Engineer: The target is an HTH lysR-type domain-containing protein from bacteria, with this sequence: MEFRQLGYFVAVAEERHFGRAARRLYVTGPSLSQQIQALERDLHVTLFERSPRSVVLTPAGEVLLQHAHVLLARAERARDEVRSVGPL

The starting nanobody, numbered sequentially along its chain, is: DVQLVESGGGLVQPGGSLRLSCAASGDVFRIFLMGWYRQAPGKQRELVATIARFGLTEYADSVKGRFTISRDNAKNTVYLQMNSLRPEDTAVYYCNAYAYGATLRVIRYWGQGTLVTVSS

Analyst: All structures and binding effects here are computed predictions, not measurements.

Engineer: What does F54L+Y98N+V106I do to the nanobody?

Analyst: It is predicted to be neutral, so the starting design remains the baseline. The mutations remove aromatic rings from CDR2 and CDR3 and lengthen an aliphatic CDR3 side chain. Neither design can be placed reliably on the target, so there are no contacts to compare.

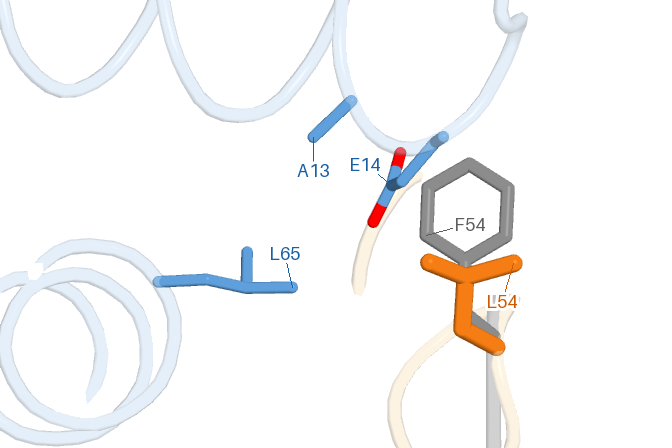
F54L near target A13, E14 and L65, with the old binder laid onto the new pose; close-ups show old side chains in gray, new ones in orange and target residues in blue. Dashes in these pictures mark polar contacts in a single prediction; a bond that most other predictions lack is treated as absent in the text.

Engineer: How about G101S+R108Y, both in CDR3?

Analyst: That candidate ranks worse, and the baseline stays. Serine restricts a flexible glycine position and tyrosine replaces a positive charge, but the binding geometry is too uncertain to blame either.

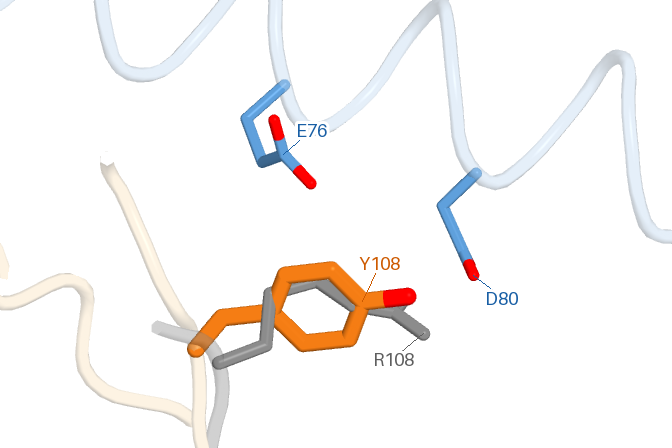
R108Y beside target E76 and D80.

Engineer: And R30Q+E58D+G101D?

Analyst: Predicted affinity falls, so none is kept. CDR1 loses a positive charge, an acidic CDR2 side chain shortens, and CDR3 gains an acid. The nanobody becomes more negative, but its placement remains unresolved, as does the cause.

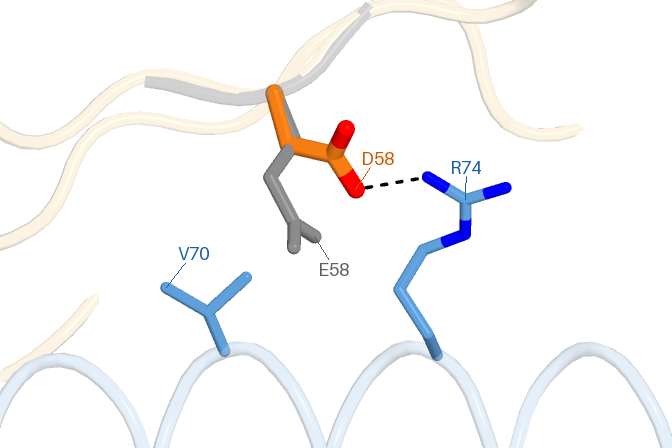
E58D near target V70 and R74, with the old binder laid onto the new pose.

Engineer: What happens with Y98V+T103F?

Analyst: Predicted binding is weaker, and the baseline holds. CDR3 gives up a ring at one position and acquires one at another, without settling into a dependable binding mode.

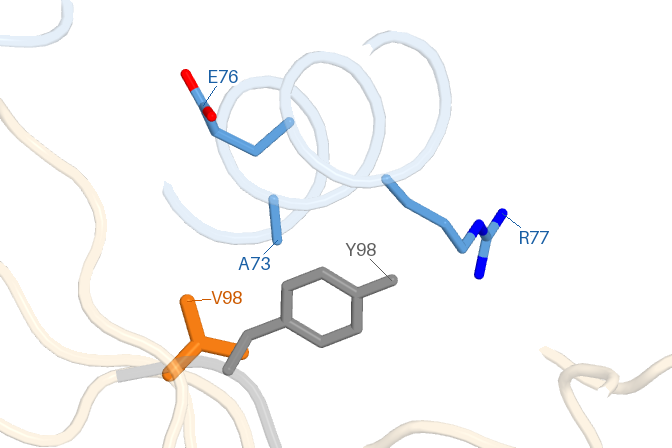
Y98V beside target A73, E76 and R77.

Engineer: What about F32N+Y98K?

Analyst: The pair is predicted to be deleterious and is dropped. Aromatics in CDR1 and CDR3 become polar and charged, respectively. That reduces the hydrophobic surface available for burial, though no trustworthy contacts support that explanation.

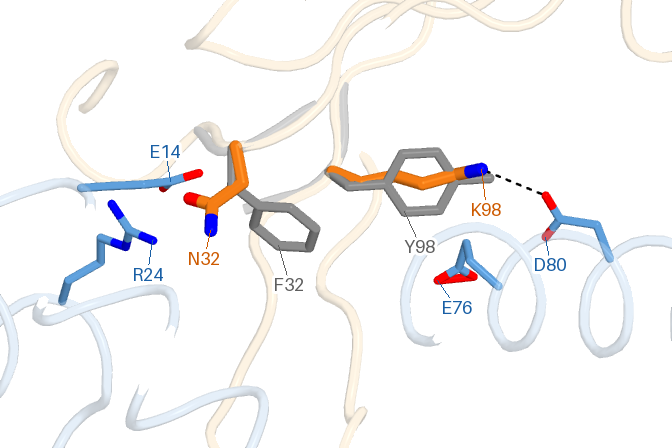
Y98K and F32N near target E14, R24, E76 and D80, with the old binder laid onto the new pose.

Engineer: How does R53G+F54W+L56V fare?

Analyst: It ranks worse, leaving the starting design in place. CDR2 loses its arginine, gains a larger ring and has a leucine shortened. The complex is still too poorly defined to say which matters.

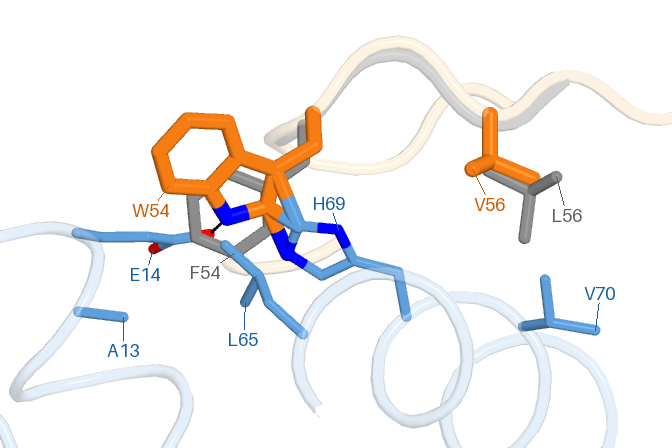
F54W and L56V near target A13, E14, L65, H69 and V70, with the old binder laid onto the new pose.

Engineer: What comes of L33Y+A102D+V106I?

Analyst: Predicted affinity rises, and this becomes the baseline. A credible binding mode now appears. In CDR1, Y33 lies against target V70 and A73 and hydrogen-bonds to target R77, as suits a ring with a polar tip. In CDR3, D102 makes a backbone hydrogen bond with target R24, while I106 rests on target L72 and E76. V106I also appeared in the neutral candidate, so it may need these partners, but no mutation's share is isolated.

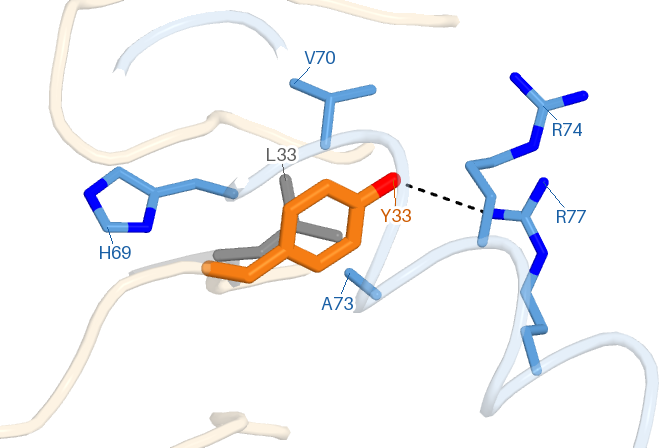
L33Y among target H69, V70, A73, R74 and R77.

Engineer: From there, what does F54Y+Y98H do?

Analyst: It is predicted to bind far more weakly, so the baseline stands. Binder F54 had rested on target L65, Q66 and H69, and binder Y98 on target A73 and E76. With the mutations, the placement becomes uncertain again. Burying an extra hydroxyl or substituting a smaller, more polar ring could each be costly.

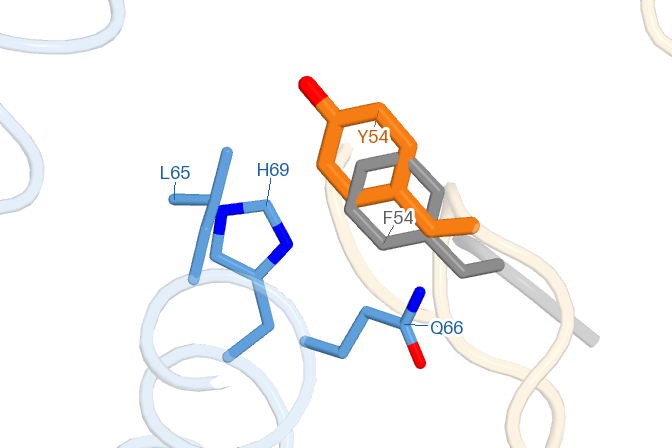
F54Y beside target L65, Q66 and H69.

Engineer: And T103G+L104I in CDR3?

Analyst: Predicted binding is far stronger, and both mutations enter the baseline. Binder T103 had leaned on target Y26, whereas G103 forms a backbone-to-backbone hydrogen bond with target R24. Binder L104 had touched target G7, A11 and L25, whereas I104 sits against R4, G7 and Y8.

Elsewhere, binder G101 loses its backbone hydrogen bond to target R24, but binder D102 gains a hydrogen bond to target Y26. Binder R30 and F32 also pick up contacts with target R24 and L72, respectively. Glycine's flexibility and isoleucine's different branching may together let the loop seat better.

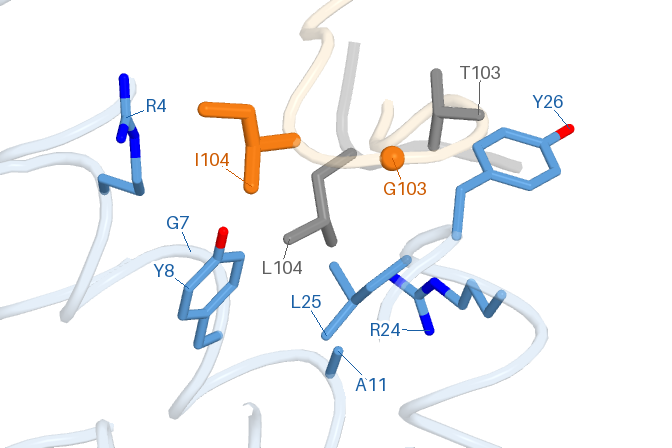
L104I and T103G among target R4, G7, Y8, A11, R24, L25 and Y26.

Engineer: What is the effect of F32N+G101K+D102V?

Analyst: It ranks far worse and is not kept. Binder F32 had covered target H69, L72 and A73, a patch that small, polar asparagine probably fills poorly. Binder G101 had only grazed target R24, so lysine could bring like charges together. Valine cannot reproduce a side-chain hydrogen bond from binder D102 to target Y26. These remain inferences, since the candidate has no reliable placement.

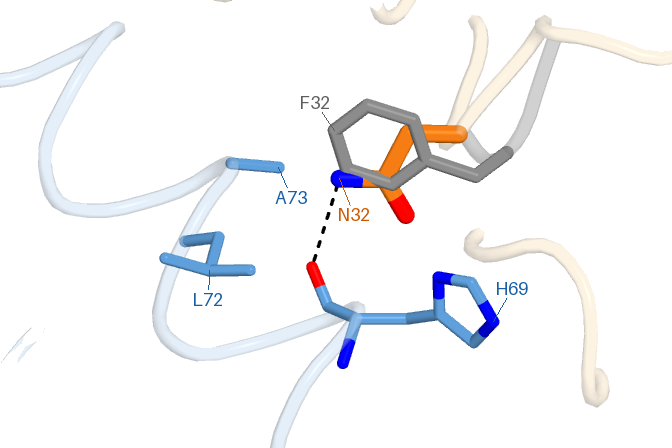
F32N beside target H69, L72 and A73.

Engineer: How about V28T+R53K+R108N?

Analyst: The combination is predicted to be beneficial and becomes the baseline. In CDR1, neither V28 nor T28 contacts the target consistently. In CDR2, K53 preserves arginine's salt bridge to target E14 and its contact with H69. In CDR3, N108 hydrogen-bonds to target D80, replacing arginine's packing and salt bridge there. These contacts do not explain the gain.

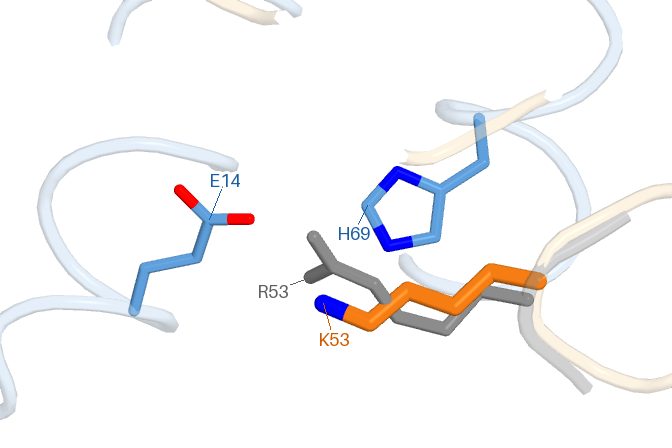
R53K beside target E14 and H69.

Engineer: What does K53R+Y98N+D102A give?

Analyst: Predicted affinity falls sharply, so the baseline is unchanged. Binder R53 keeps the same target partners as lysine. Binder Y98, however, had spanned target A73, E76 and R77, hydrogen-bonding to the R77 backbone and to D80, and N98 reaches only A73. Binder A102 loses aspartate's hydrogen bond to target Y26 and just brushes that residue. The two CDR3 losses are the likelier causes. Y98N was part of the neutral candidate too, but that comparison had no defined interface to disrupt.

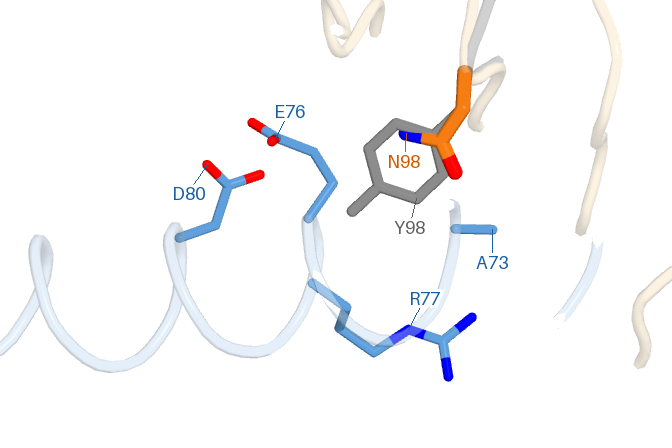
Y98N beside target A73, E76, R77 and D80.

Engineer: And Y98P+G101W+I106Y?

Analyst: Predicted binding is much weaker, and all three are discarded. Proline cannot supply binder Y98's hydrogen bonds to target R77 and D80. Tryptophan adds bulk where binder G101 skimmed target R24, and tyrosine may crowd binder I106's place on target L72 and E76. No dependable geometry remains to test those ideas.

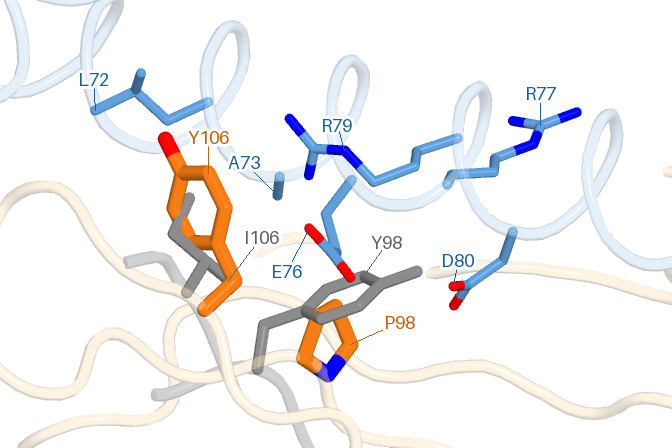
Y98P and I106Y near target L72, A73, E76, R77, R79 and D80.

Engineer: What about R30V+Y98G+Y100D?

Analyst: This ranks far below the baseline, which stays, and its position on the target is uncertain. Valine cannot make binder R30's salt bridge to target E15, although it removes a positive charge near target R24. Glycine strips away the Y98 ring. Binder Y100 had nestled among target V10, E14, H69 and L72, hydrogen-bonding to H69. Aspartate there would plausibly lose that packing and repel E14.

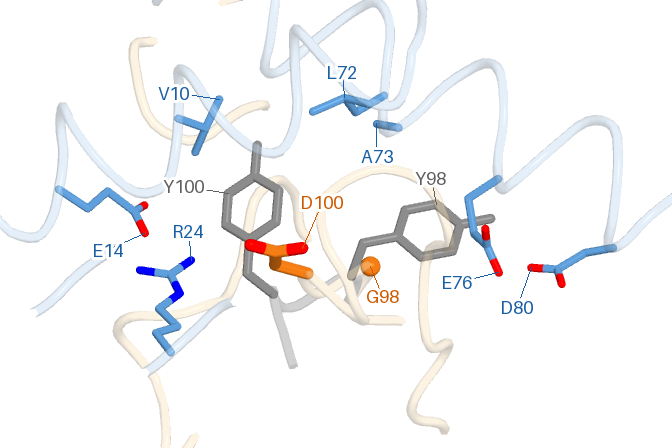
Y100D and Y98G near target V10, E14, R24, L72, A73, E76 and D80, with the variant laid onto the earlier design's pose.

Engineer: How does F32Y+E58R do?

Analyst: It is predicted to be strongly deleterious and is set aside. Binder E58, in CDR2, had formed salt bridges with target R74 and R77, so arginine probably turns attraction into repulsion. Tyrosine also adds a hydroxyl where binder F32 met target H69, L72 and A73. The candidate cannot be positioned with confidence, and the two effects cannot be separated.

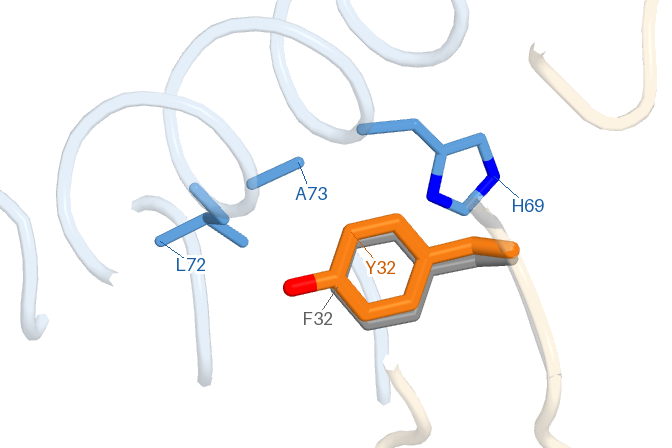
F32Y near target H69, L72 and A73, with the variant laid onto the earlier design's pose.

Engineer: What happens with R30D+F32I+Y100L?

Analyst: It is predicted to bind much more weakly, so the baseline holds. Binder D30 loses the salt bridge to target E15 and sits near the like-charged E14. Binder I32 retains target H69 but loses L72 and A73. Binder L100 only grazes target V10, E14 and R24, without tyrosine's hydrogen bond to H69.

Binder Y33 gains contact with target R74, but the hydrogen bonds from binder Y98 to the target R77 backbone and from binder D102 to target Y26 disappear. Aliphatic side chains seem to be poor substitutes for these rings, though the charge reversal may contribute as well.

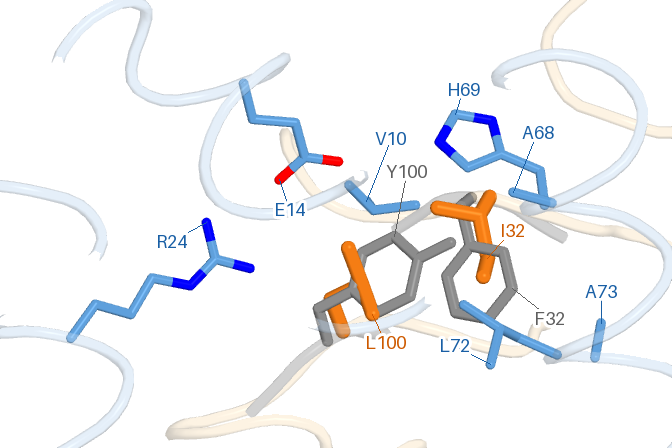
Y100L and F32I among target V10, E14, R24, A68, H69, L72 and A73.

Engineer: And F32Y+Y100W+G103I?

Analyst: Predicted affinity falls steeply, and none is retained. Both rings grow where binder F32 and Y100 had shared target H69 and L72, and tryptophan lacks tyrosine's hydroxyl. Isoleucine may hinder the backbone shape that let binder G103 bond to target R24. Crowding is plausible, but the modelled complex is too uncertain to confirm it.

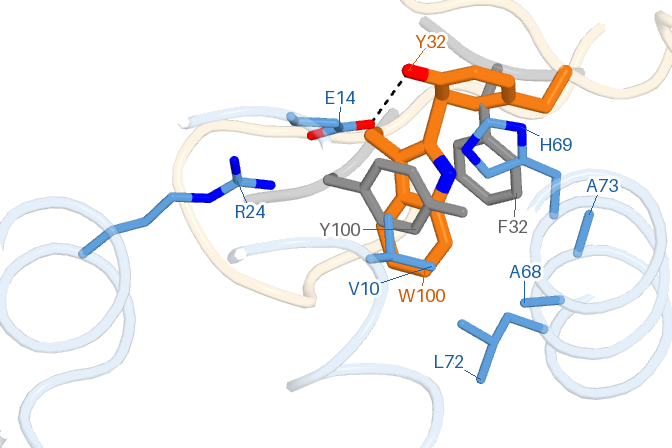
Y100W and F32Y among target V10, E14, R24, A68, H69, L72 and A73.

Engineer: Which design is best overall?

Analyst: The one carrying V28T+L33Y+R53K+A102D+T103G+L104I+V106I+R108N. It ranks far better than the start, with a moderately confident predicted interface. Its sequence is: DVQLVESGGGLVQPGGSLRLSCAASGDTFRIFYMGWYRQAPGKQRELVATIAKFGLTEYADSVKGRFTISRDNAKNTVYLQMNSLRPEDTAVYYCNAYAYGDGIRIINYWGQGTLVTVSS

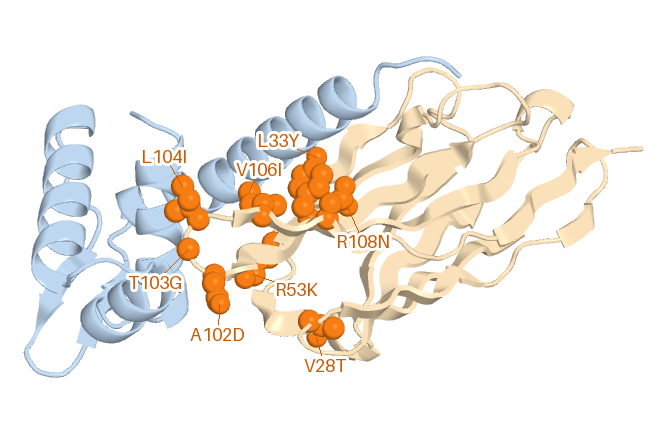
The whole final complex, with the target in pale blue, the binder in pale orange and side chains that differ from the start as orange spheres.

Engineer: What does this target want from a binder?

Analyst: The predictions favor aromatic side chains along the target helix running from L65 to D80. Binder F54 covers its L65 end, F32 and Y100 share H69 and L72, and Y33 touches A73. Binder Y98 combines packing with hydrogen bonds to target R77 and D80. Beside these, the preferred design has aliphatic I106 on target L72 and E76, and polar N108 at target D80.

The predictions also favor complementary charges, with positive binder residues at 30 and 53 facing target E15 and E14, and an acid at 58 facing target R74 and R77. In CDR3, they favor D102 bonding to target Y26, a glycine at 103 whose backbone meets target R24, and isoleucine at 104 against target R4, G7 and Y8.

They disfavor candidates that reverse the charges at binder 30 or 58, shrink or enlarge the rings at 32 and 100, remove the tyrosine at 98, or add bulk at 101 and 103. Because every candidate combines mutations, these are preferences of groups of changes, and each residue's individual role is an inference.